# A nanobody at the surface of RsfS

The starting design is a nanobody modelled against the bacterial ribosomal silencing factor RsfS.

Target sequence: MEGAILARRIVDLLADRQAEDILLLDIGKVTLFADYFVIASAETTRQMRALCDALDSELAKDGITPYGREGEPDSGWILLDLGDVIVHIFAPDERNFYDLEGLYRAATPVVRIQ

Starting nanobody: QVQLQESGGGLVQAGGSLRLSCAASGRIGSNFFMGWFRKAPGKEREFVAAIRLAIGRIYYADSVKGRFAFSRDNAKNTVYLQMNSLKPEDTAVYYCVAMSILVILFGIGGGSQYWGQGTQVTVSS

Predicted complex (target, then binder):
């Protein structure tokens, strides 16, 4: 699946599961190592786990297995490595603290869903 | 705790070749990149080449693409950099690095990174 198509699929899946403040960034001009970030917020550890489980289940139906994963739901930041697409699910406090959007302000926003 | 040991640096004439090796002691996580940065006097540290360990994808800086070849020996926990068609501008201290995806993408202190002591490569005209 093409990186742009995969990134938009992830946005749709997260939106369907009511993740908050979903942002798709085109980062390909900013780094060599990936093309897109998908960033979303989850209010609780329970919601964060549910989102991760839903992504795993839905991506498996598409024949997609993540290359790796960093973090745990109770740490407030989960990174899901899909190769050209990197998915970030944050608790709100951790999202504000790490400020990936600020670090990658040269990147192009593609989609934003409040 | 990971320790990285470089070898293979030296003095070579322009157009020549060198092969760098980096052996890792200890376990490197699957979400790590392993590879090479270089530092020349008066310049900032520069990415050279790396492998994303989980997927085996190799990345090169534009300045070395086509001249340098990266390889990996998983059994020996060792990576190699074959440097061909060397130019005076390739002169630098070459550092072996192992960096978590968090460090290489974000530069934040929350991710693990390991650096070798560096090996000098000098390319004379």
């Amino acid at each position: 699946m093409e990186g742009a198509i995969l990134a938009r699929r992830i946005v749709d899946l997260l939106a369907d599961r009511q993740a908050e403040d979903i942002l798709l960034l085109d980062i390909g001009k900013v780094t060599l190592f990936a093309d897109y970030f998908v960033i979303a917020s989850a209010e609780t550890t329970r919601q964060m786990r549910a989102l991760c489980d839903a992504l795993d289940s839905e991506l498996a139906k598409d024949g997609i297995t993540p290359y790796g994963r960093e973090g745990e739901p109770d740490s407030g930041w989960i990174l899901l490595d899909l190769g050209d697409v990197i998915v970030h699910i944050f608790a709100p406090d951790e999202r504000n603290f790490y400020d990936l959007e600020g670090l990658y302000r040269a990147a192009t926003p593609v989609v934003r869903i409040q | 705790q990971v320790q990285l040991q470089e070898s293979g640096g030296g003095l070579v004439q322009a157009g020549g070749s060198l092969r760098l090796s980096c052996a890792a002691s200890g376990r490197i996580g699957s979400n790590f990149f392993m590879g090479w940065f270089r530092k020349a006097p008066g310049k900032e540290r520069e990415f050279v080449a790396a492998i994303r360990l989980a997927i085996g994808r190799i990345y090169y800086a534009d300045s070395v693409k086509g001249r340098f070849a990266f390889s990996r020996d998983n059994a020996k926990n060792t990576v190699y950099l074959q440097m061909n068609s060397l130019k005076p501008e390739d002169t630098a201290v070459y550092y072996c690095v192992a960096m978590s995806i968090l460090v290489i993408l974000f530069g934040i202190g929350g991710g693990s990174q390991y650096w070798g002591q560096g090996t000098q490569v000098t390319v004379s005209s």

Numbering runs sequentially along each chain, without an antibody scheme. Every structure and change in binding here is a computed prediction, and none has been measured.

The nanobody surrounds target Phe33 with its own Phe33, Phe47, Tyr59, Ile104 and Leu105. From CDR2, Arg52 and Arg57 form salt bridges with target Asp81 and Asp84, respectively. From CDR3, Leu102 and Ile108 rest on target Trp77, while Phe106 lies against target Phe37, His88, Leu100 and Tyr104.

## The Trp77 strand and the Phe33 loop of RsfS

Q: Binder Leu102 rests on target Trp77. What follows from changing leucine 102 to lysine?

A: The variant outperforms the start in silico by a wide margin and becomes the best design so far. Lys102 lies along target Glu70, Trp77 and Leu79, hydrogen bonding to the backbone of Trp77 and, through its own backbone, to Glu70. Lysine probably suits this spot because its long hydrocarbon stem preserves packing while its tip adds a polar anchor.

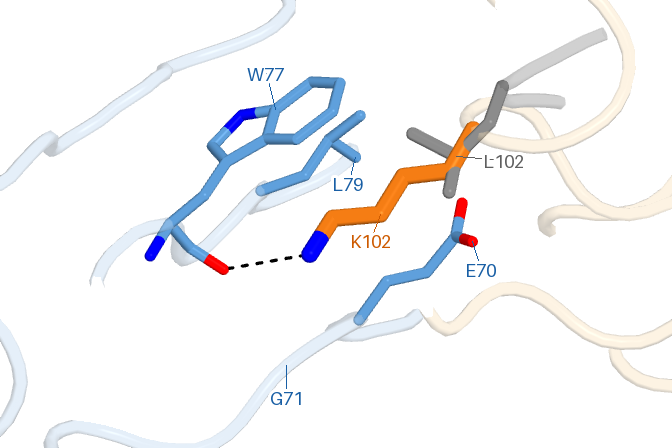
Leucine 102 to lysine, with the old side chain gray, the new one orange, and target Glu70, Trp77 and Leu79 blue. These views use one predicted model apiece and draw its polar contacts as dashes; the discussion ignores those that don't recur across predictions.

Q: Binder Ala54 touches target Tyr67, Arg57 pairs with target Asp84, and Tyr59 hydrogen bonds to the target backbone at Leu32 and Phe33. How do alanine 54 to arginine, arginine 57 to methionine and tyrosine 59 to tryptophan fare together?

A: They underperform badly in silico. Met57 makes no lasting contact, and Trp59 lacks the bond to target Phe33. These polar losses may contribute, but no single mutation can be blamed.

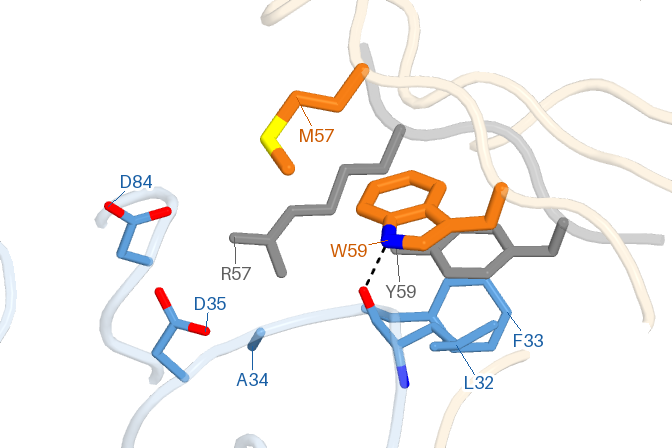
Tyrosine 59 to tryptophan and arginine 57 to methionine, near target Leu32, Phe33 and Asp84.

Q: Binder Asn31 touches target Gly68 and Asp81, Tyr59 bonds to the target's Phe33 loop, and Leu105 contacts target Phe33, Trp77 and Tyr104. What about asparagine 31 to aspartate, tyrosine 59 to phenylalanine and leucine 105 to threonine?

A: In silico, this variant greatly underperforms the best design so far. Asp31 brings a negative charge close to target Glu70, and Phe59 keeps its packing but has no hydroxyl for hydrogen bonding. Thr105 meets target Phe37, Leu100 and Tyr104. Repulsion and lost bonds are both plausible costs.

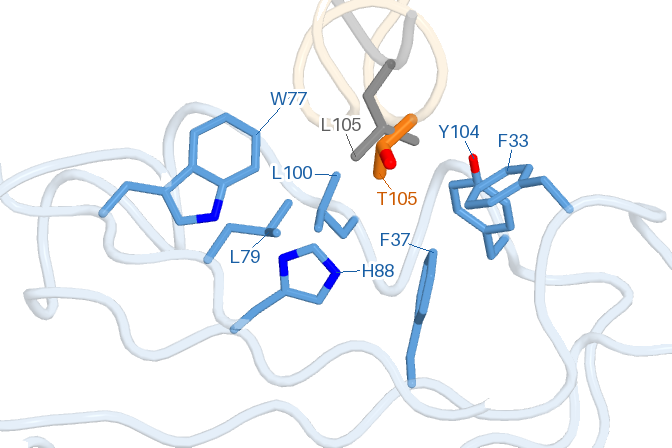
Leucine 105 to threonine, among target Phe33, Phe37, Trp77, Leu100 and Tyr104.

Q: With binder Leu105 lying among target Phe33, Trp77 and Tyr104, what does leucine 105 to phenylalanine do alone?

A: It roughly ties in silico, so leucine stays. Phe105 contacts target Phe33, Ala34, Phe37 and Ile86, and its backbone bonds to target Tyr104. The ring seems to trade one set of hydrophobic neighbours for another.

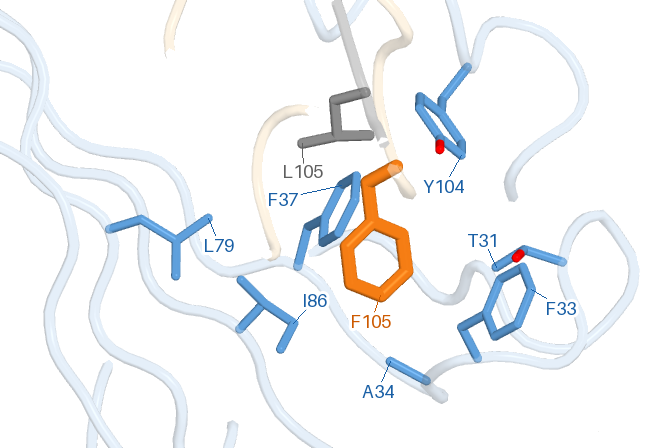
Leucine 105 to phenylalanine, beside target Phe33, Ala34, Phe37, Ile86 and Tyr104.

## Around target Asp81 and Tyr67

Q: Binder Phe33 contacts target Phe33, Arg52 pairs with target Asp81, and both Arg52 and Tyr59 bond to the target backbone. What comes of phenylalanine 33 to leucine, arginine 52 to glycine and tyrosine 59 to glycine?

A: The combination underperforms severely in silico. Leu33 moves onto target Leu32, which the glycines only graze. Removing a salt bridge, hydrogen bonds and aromatic surface together probably strips away too much of the interface.

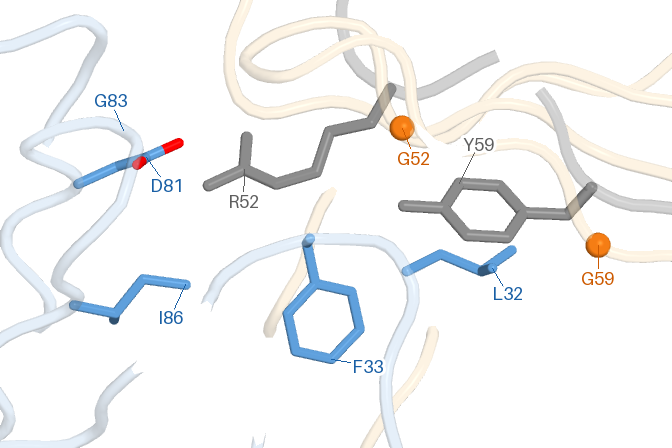
Arginine 52 to glycine and tyrosine 59 to glycine, near target Leu32, Phe33 and Asp81.

Q: Binder Ala54 sits against target Tyr67. How does alanine 54 to threonine compare?

A: It comes out about level in silico and is not kept. Thr54 touches the same tyrosine, and its hydroxyl apparently finds no partner on the target.

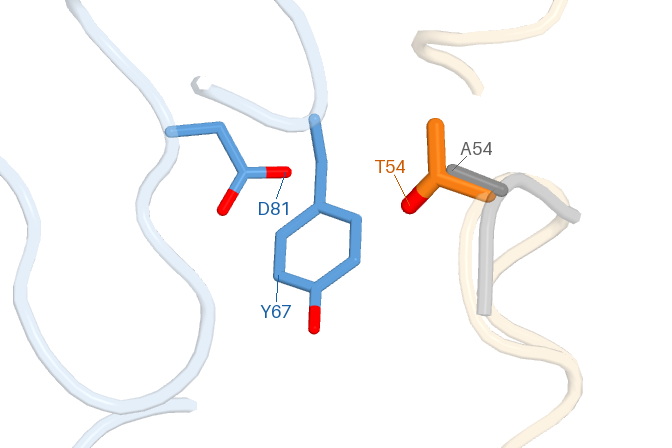
Alanine 54 to threonine near target Tyr67 and Asp81, with the old binder laid onto the new pose.

Q: Binder Phe33 meets target Phe33, Arg52 pairs with target Asp81, and Ile101 rests on target Leu79, Asp81 and Ile86. What happens with phenylalanine 33 to leucine, arginine 52 to tryptophan and isoleucine 101 to phenylalanine?

A: The variant underperforms heavily in silico. It cannot be placed reliably on the target, so contacts offer no explanation, although crowding and loss of charge are possibilities.

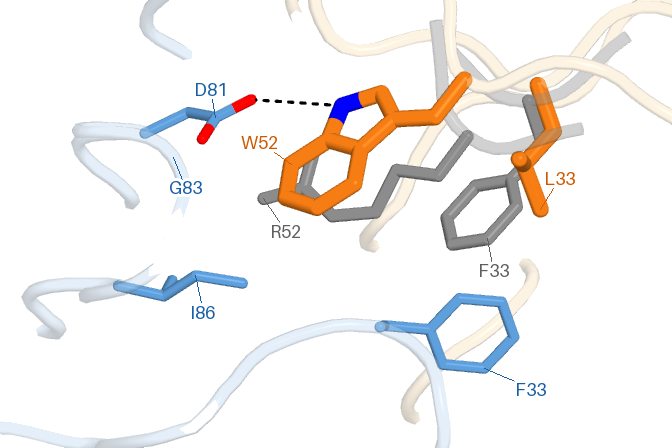
Arginine 52 to tryptophan and phenylalanine 33 to leucine, with target Phe33, Asp81 and Ile86.

Q: Binder Arg52 pairs with target Asp81, Ile55 touches target Gly83, and Ser100 hydrogen bonds to target Glu70. What is the effect of arginine 52 to histidine, isoleucine 55 to valine and serine 100 to glycine?

A: Performance in silico is essentially unchanged, and the mutations are set aside. In a shifted pose, His52 hydrogen bonds to target Asp81, Val55 meets target Tyr67, and Gly100 scarcely reaches target Glu70. New packing of binder Phe47 on target Leu32 and Phe33 may help offset the losses.

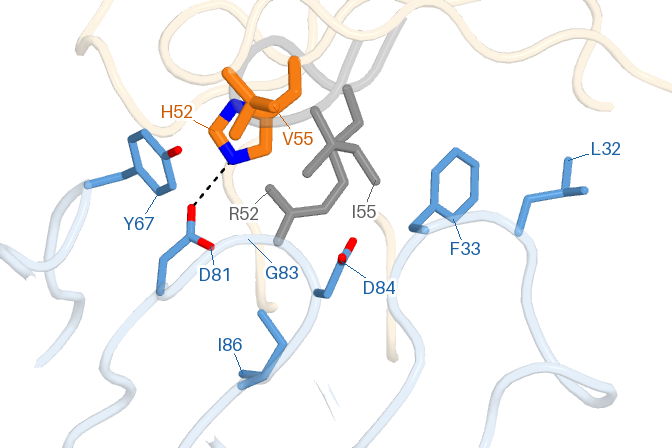
Arginine 52 to histidine and isoleucine 55 to valine, near target Tyr67, Asp81 and Gly83.

Q: Binder Arg57 engages target Leu32 and Asp84, Lys102 bonds to target Glu70 and Trp77, and Ser112 has no stable contact. Where do arginine 57 to lysine, lysine 102 to leucine and serine 112 to leucine leave the design?

A: It underperforms in silico. The pose moves, Lys57 only brushes target Asp84, and Leu112 finds no partner. Leu102 retains the packing but not the hydrogen bonds, which fits the earlier gain from lysine, though the other mutations may contribute.

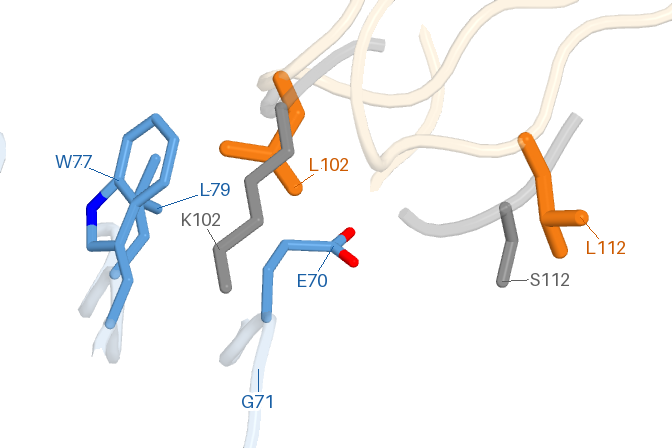
Lysine 102 to leucine and serine 112 to leucine, with target Glu70, Trp77 and Leu79.

Q: Binder Arg52 reaches target Asp81 and the backbone of target Phe33 and Gly83. What does arginine 52 to valine do by itself?

A: This single mutation underperforms drastically in silico. No dependable pose emerges, but a short, nonpolar side chain presumably has nothing to offer the target's aspartate.

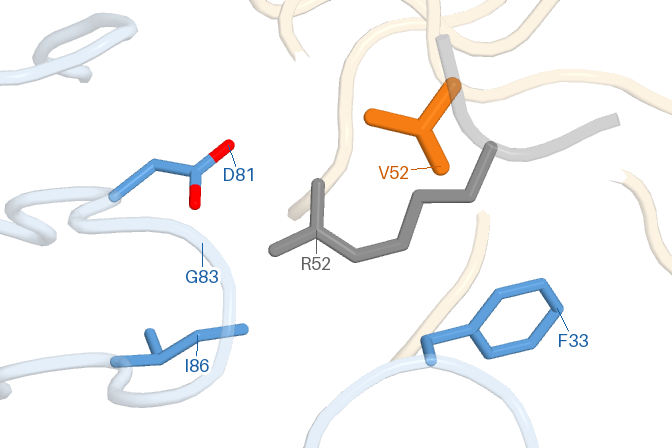
Arginine 52 to valine, with target Phe33, Asp81 and Gly83.

Q: Starting from the same salt bridge and backbone bonds, how does arginine 52 to tyrosine fare?

A: Tyrosine underperforms arginine in silico. The nanobody shifts, and Tyr52 lies against target Asp81 and hydrogen bonds to it. A neutral donor seems to replace the charged group only partly, which would explain why it loses less than valine.

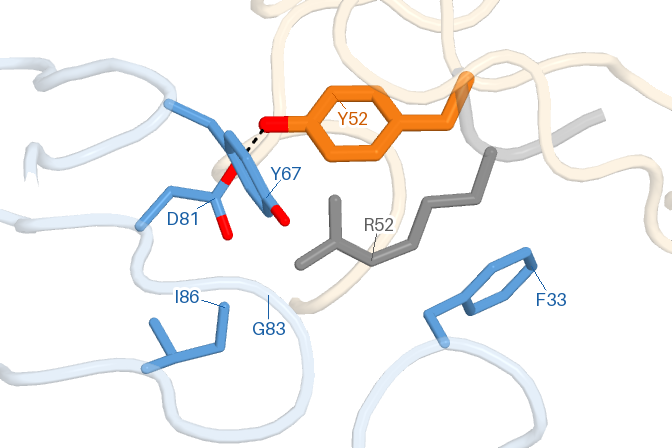
Arginine 52 to tyrosine, near target Phe33, Tyr67 and Asp81.

## The Leu100 helix and the acidic side chains of RsfS

Q: Binder Asn31 touches target Gly68 and Asp81, Leu105 meets target Phe33, Trp77 and Tyr104, and Phe106 covers target Trp77, Tyr98, Leu100 and Leu103. What results from asparagine 31 to tryptophan, leucine 105 to proline and phenylalanine 106 to proline?

A: By a large margin, the variant underperforms in silico. Trp31 hydrogen bonds to target Glu70, but Pro105 touches only target Leu103 and Pro106 loses steady contact. The prolines likely sacrifice hydrophobic packing and may distort CDR3, though their effect is not isolated.

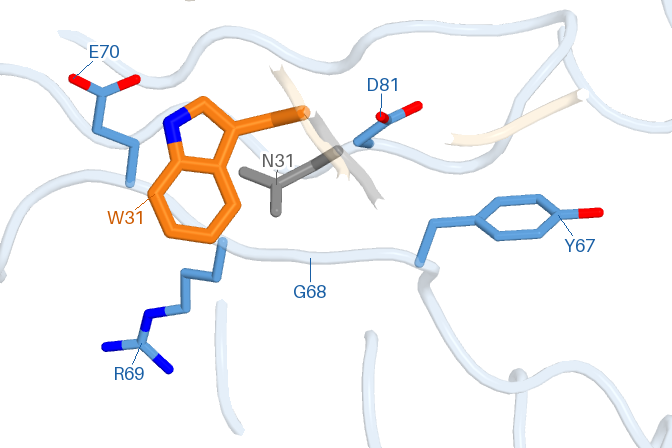
Asparagine 31 to tryptophan, beside target Tyr67, Gly68 and Glu70.

Q: Binder Arg52 still pairs with target Asp81 and bonds to the target backbone. What about arginine 52 to lysine?

A: Lysine outperforms arginine in silico and joins Lys102 in the best design so far. Lys52 keeps the salt bridge without the backbone bonds, while binder Phe47 gains target Leu32 and Phe33, and Ile55 gains target Tyr67. The charge appears to matter more than those bonds. A slimmer side chain may let its neighbours settle, but similar packing also appears in variants that do not improve.

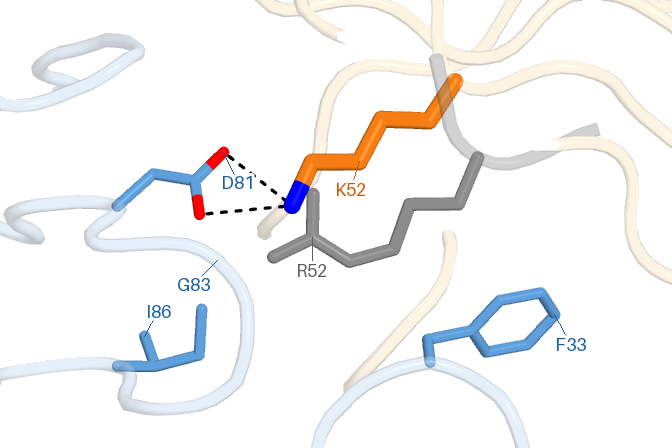
Arginine 52 to lysine, with target Phe33, Asp81 and Gly83.

Q: In this design, binder Arg57 only grazes target Asp84. What does arginine 57 to asparagine change?

A: The two designs perform about equally in silico, and arginine remains. Asn57 has no persistent contact, suggesting that this position contributes little once Lys52 is present.

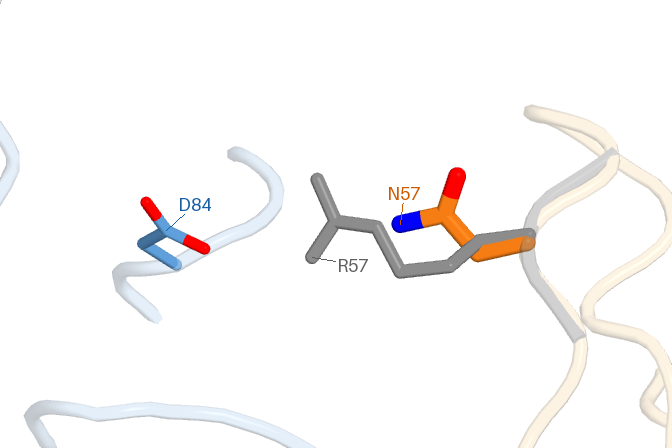
Arginine 57 to asparagine, near target Asp84.

## CDR3 along target Glu70 and Leu79

Q: Binder Ser100 bonds to target Glu70, Ile101 rests on target Leu79 and Asp81, and Ile104 contacts target Phe33. How do serine 100 to threonine, isoleucine 101 to leucine and isoleucine 104 to alanine perform?

A: Together they underperform in silico. Thr100 adds packing on target Glu70 and Leu101 reaches target Ile86, but Ala104 nearly loses target Phe33. That loss may outweigh the added contacts.

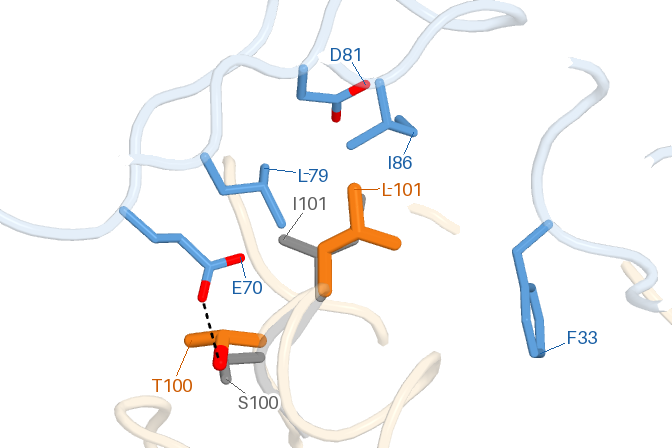
Isoleucine 101 to leucine and serine 100 to threonine, near target Phe33, Glu70, Leu79 and Ile86.

Q: Binder Lys52 pairs with target Asp81, Ser100 bonds to target Glu70, and Lys102 spans target Glu70, Trp77 and Leu79. What follows from lysine 52 to asparagine, serine 100 to histidine and lysine 102 to tryptophan?

A: In silico the variant underperforms sharply. Its placement is too uncertain to interpret, though removing two lysines that each helped separately is a likely cause.

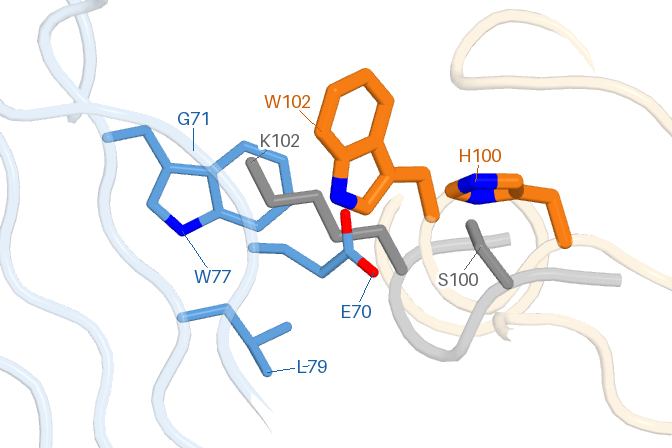
Lysine 102 to tryptophan and serine 100 to histidine, with target Glu70, Trp77 and Leu79.

Q: Binder Ser30 and Gly111 skim target Tyr67 and Glu70, respectively, while Leu105 contacts target Phe33 and Phe37 and bonds through its backbone to target Tyr104. What about serine 30 to glutamate, leucine 105 to proline and glycine 111 to threonine?

A: This set strongly underperforms in silico, with no trustworthy pose to explain why. Proline is one suspect, since it restricts the backbone, lacks an amide hydrogen and occupies position 105 in an earlier poor variant.

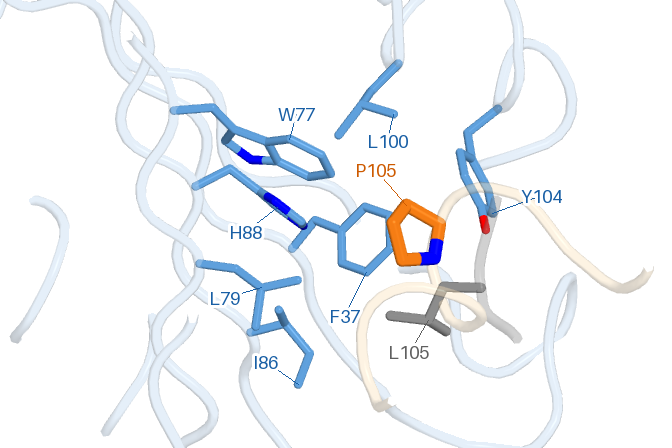
Leucine 105 to proline, with target Phe37, Trp77, Leu100 and Tyr104.

Q: Binder Ser100 bonds to target Glu70, Ile101 lies on target Leu79 and Asp81, and Gly110 has no regular partner. What comes of serine 100 to threonine, isoleucine 101 to leucine and glycine 110 to alanine?

A: The variant outperforms the best design so far in silico, and all three mutations are kept. Thr100 and Leu101 again add packing on target Glu70 and Ile86, and Ala110 meets target Trp77 and Tyr98. The same pair at 100 and 101 underperforms alongside Ala104, so the difference points to keeping Ile104, adding Ala110, or both.

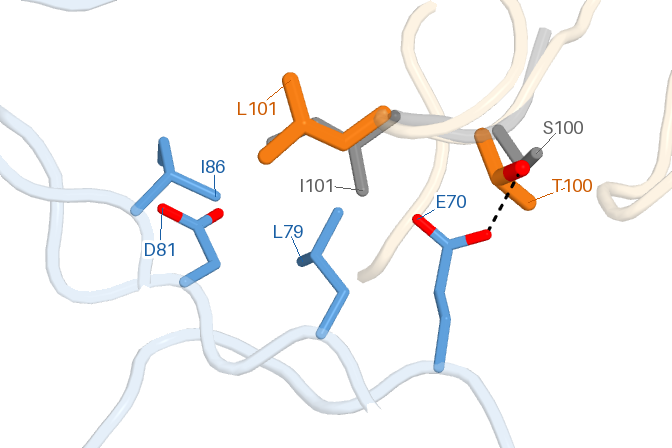
Isoleucine 101 to leucine and serine 100 to threonine, beside target Glu70, Leu79, Asp81 and Ile86.

## The whole interface

This last variant is the best overall and far outperforms the start in silico. It carries Lys52, Thr100, Leu101, Lys102 and Ala110.

Final nanobody: QVQLQESGGGLVQAGGSLRLSCAASGRIGSNFFMGWFRKAPGKEREFVAAIKLAIGRIYYADSVKGRFAFSRDNAKNTVYLQMNSLKPEDTAVYYCVAMTLKVILFGIGAGSQYWGQGTQVTVSS

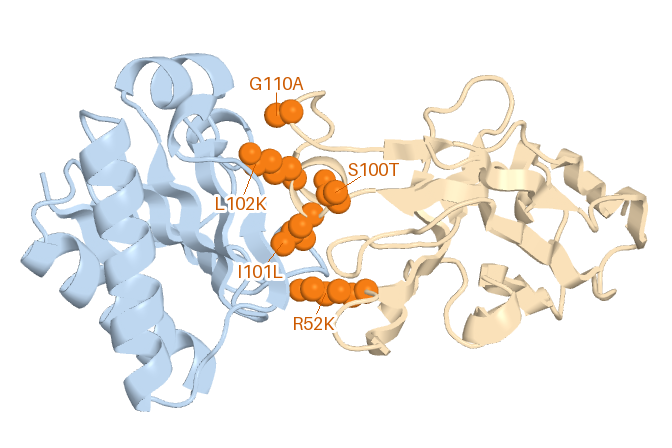
The final complex, with the target pale blue, the binder pale orange and side chains that differ from the start as orange spheres.

The predictions most clearly favor lysine at binder positions 102 and 52, each supported by a single mutation. Lys102 combines packing and hydrogen bonding across target Glu70, Trp77 and Leu79. Position 52 does best with a positive charge that reaches target Asp81, although histidine is tolerated in one combination.

They also favor hydrophobic cover for target Phe33 from binder Phe33, Phe47, Tyr59, Ile104 and either leucine or phenylalanine at 105. Binder Phe106 supplies an aromatic ring against target Phe37, Trp77, His88, Leu100 and Tyr104, while Ile108 and Ala110 cover target Trp77 and Tyr98. Binder Thr100, Leu101 and Ala110 are supported only as a group. Binder position 54 accepts threonine, and 57 accepts asparagine once Lys52 is in place.

For predicted binding, the clearest thing to avoid is a short nonpolar residue at binder position 52, with tyrosine a milder liability. Combined mutations also argue, less directly, against proline at 105 or 106, an acidic residue beside target Glu70, and trimming the side chains that enclose target Phe33.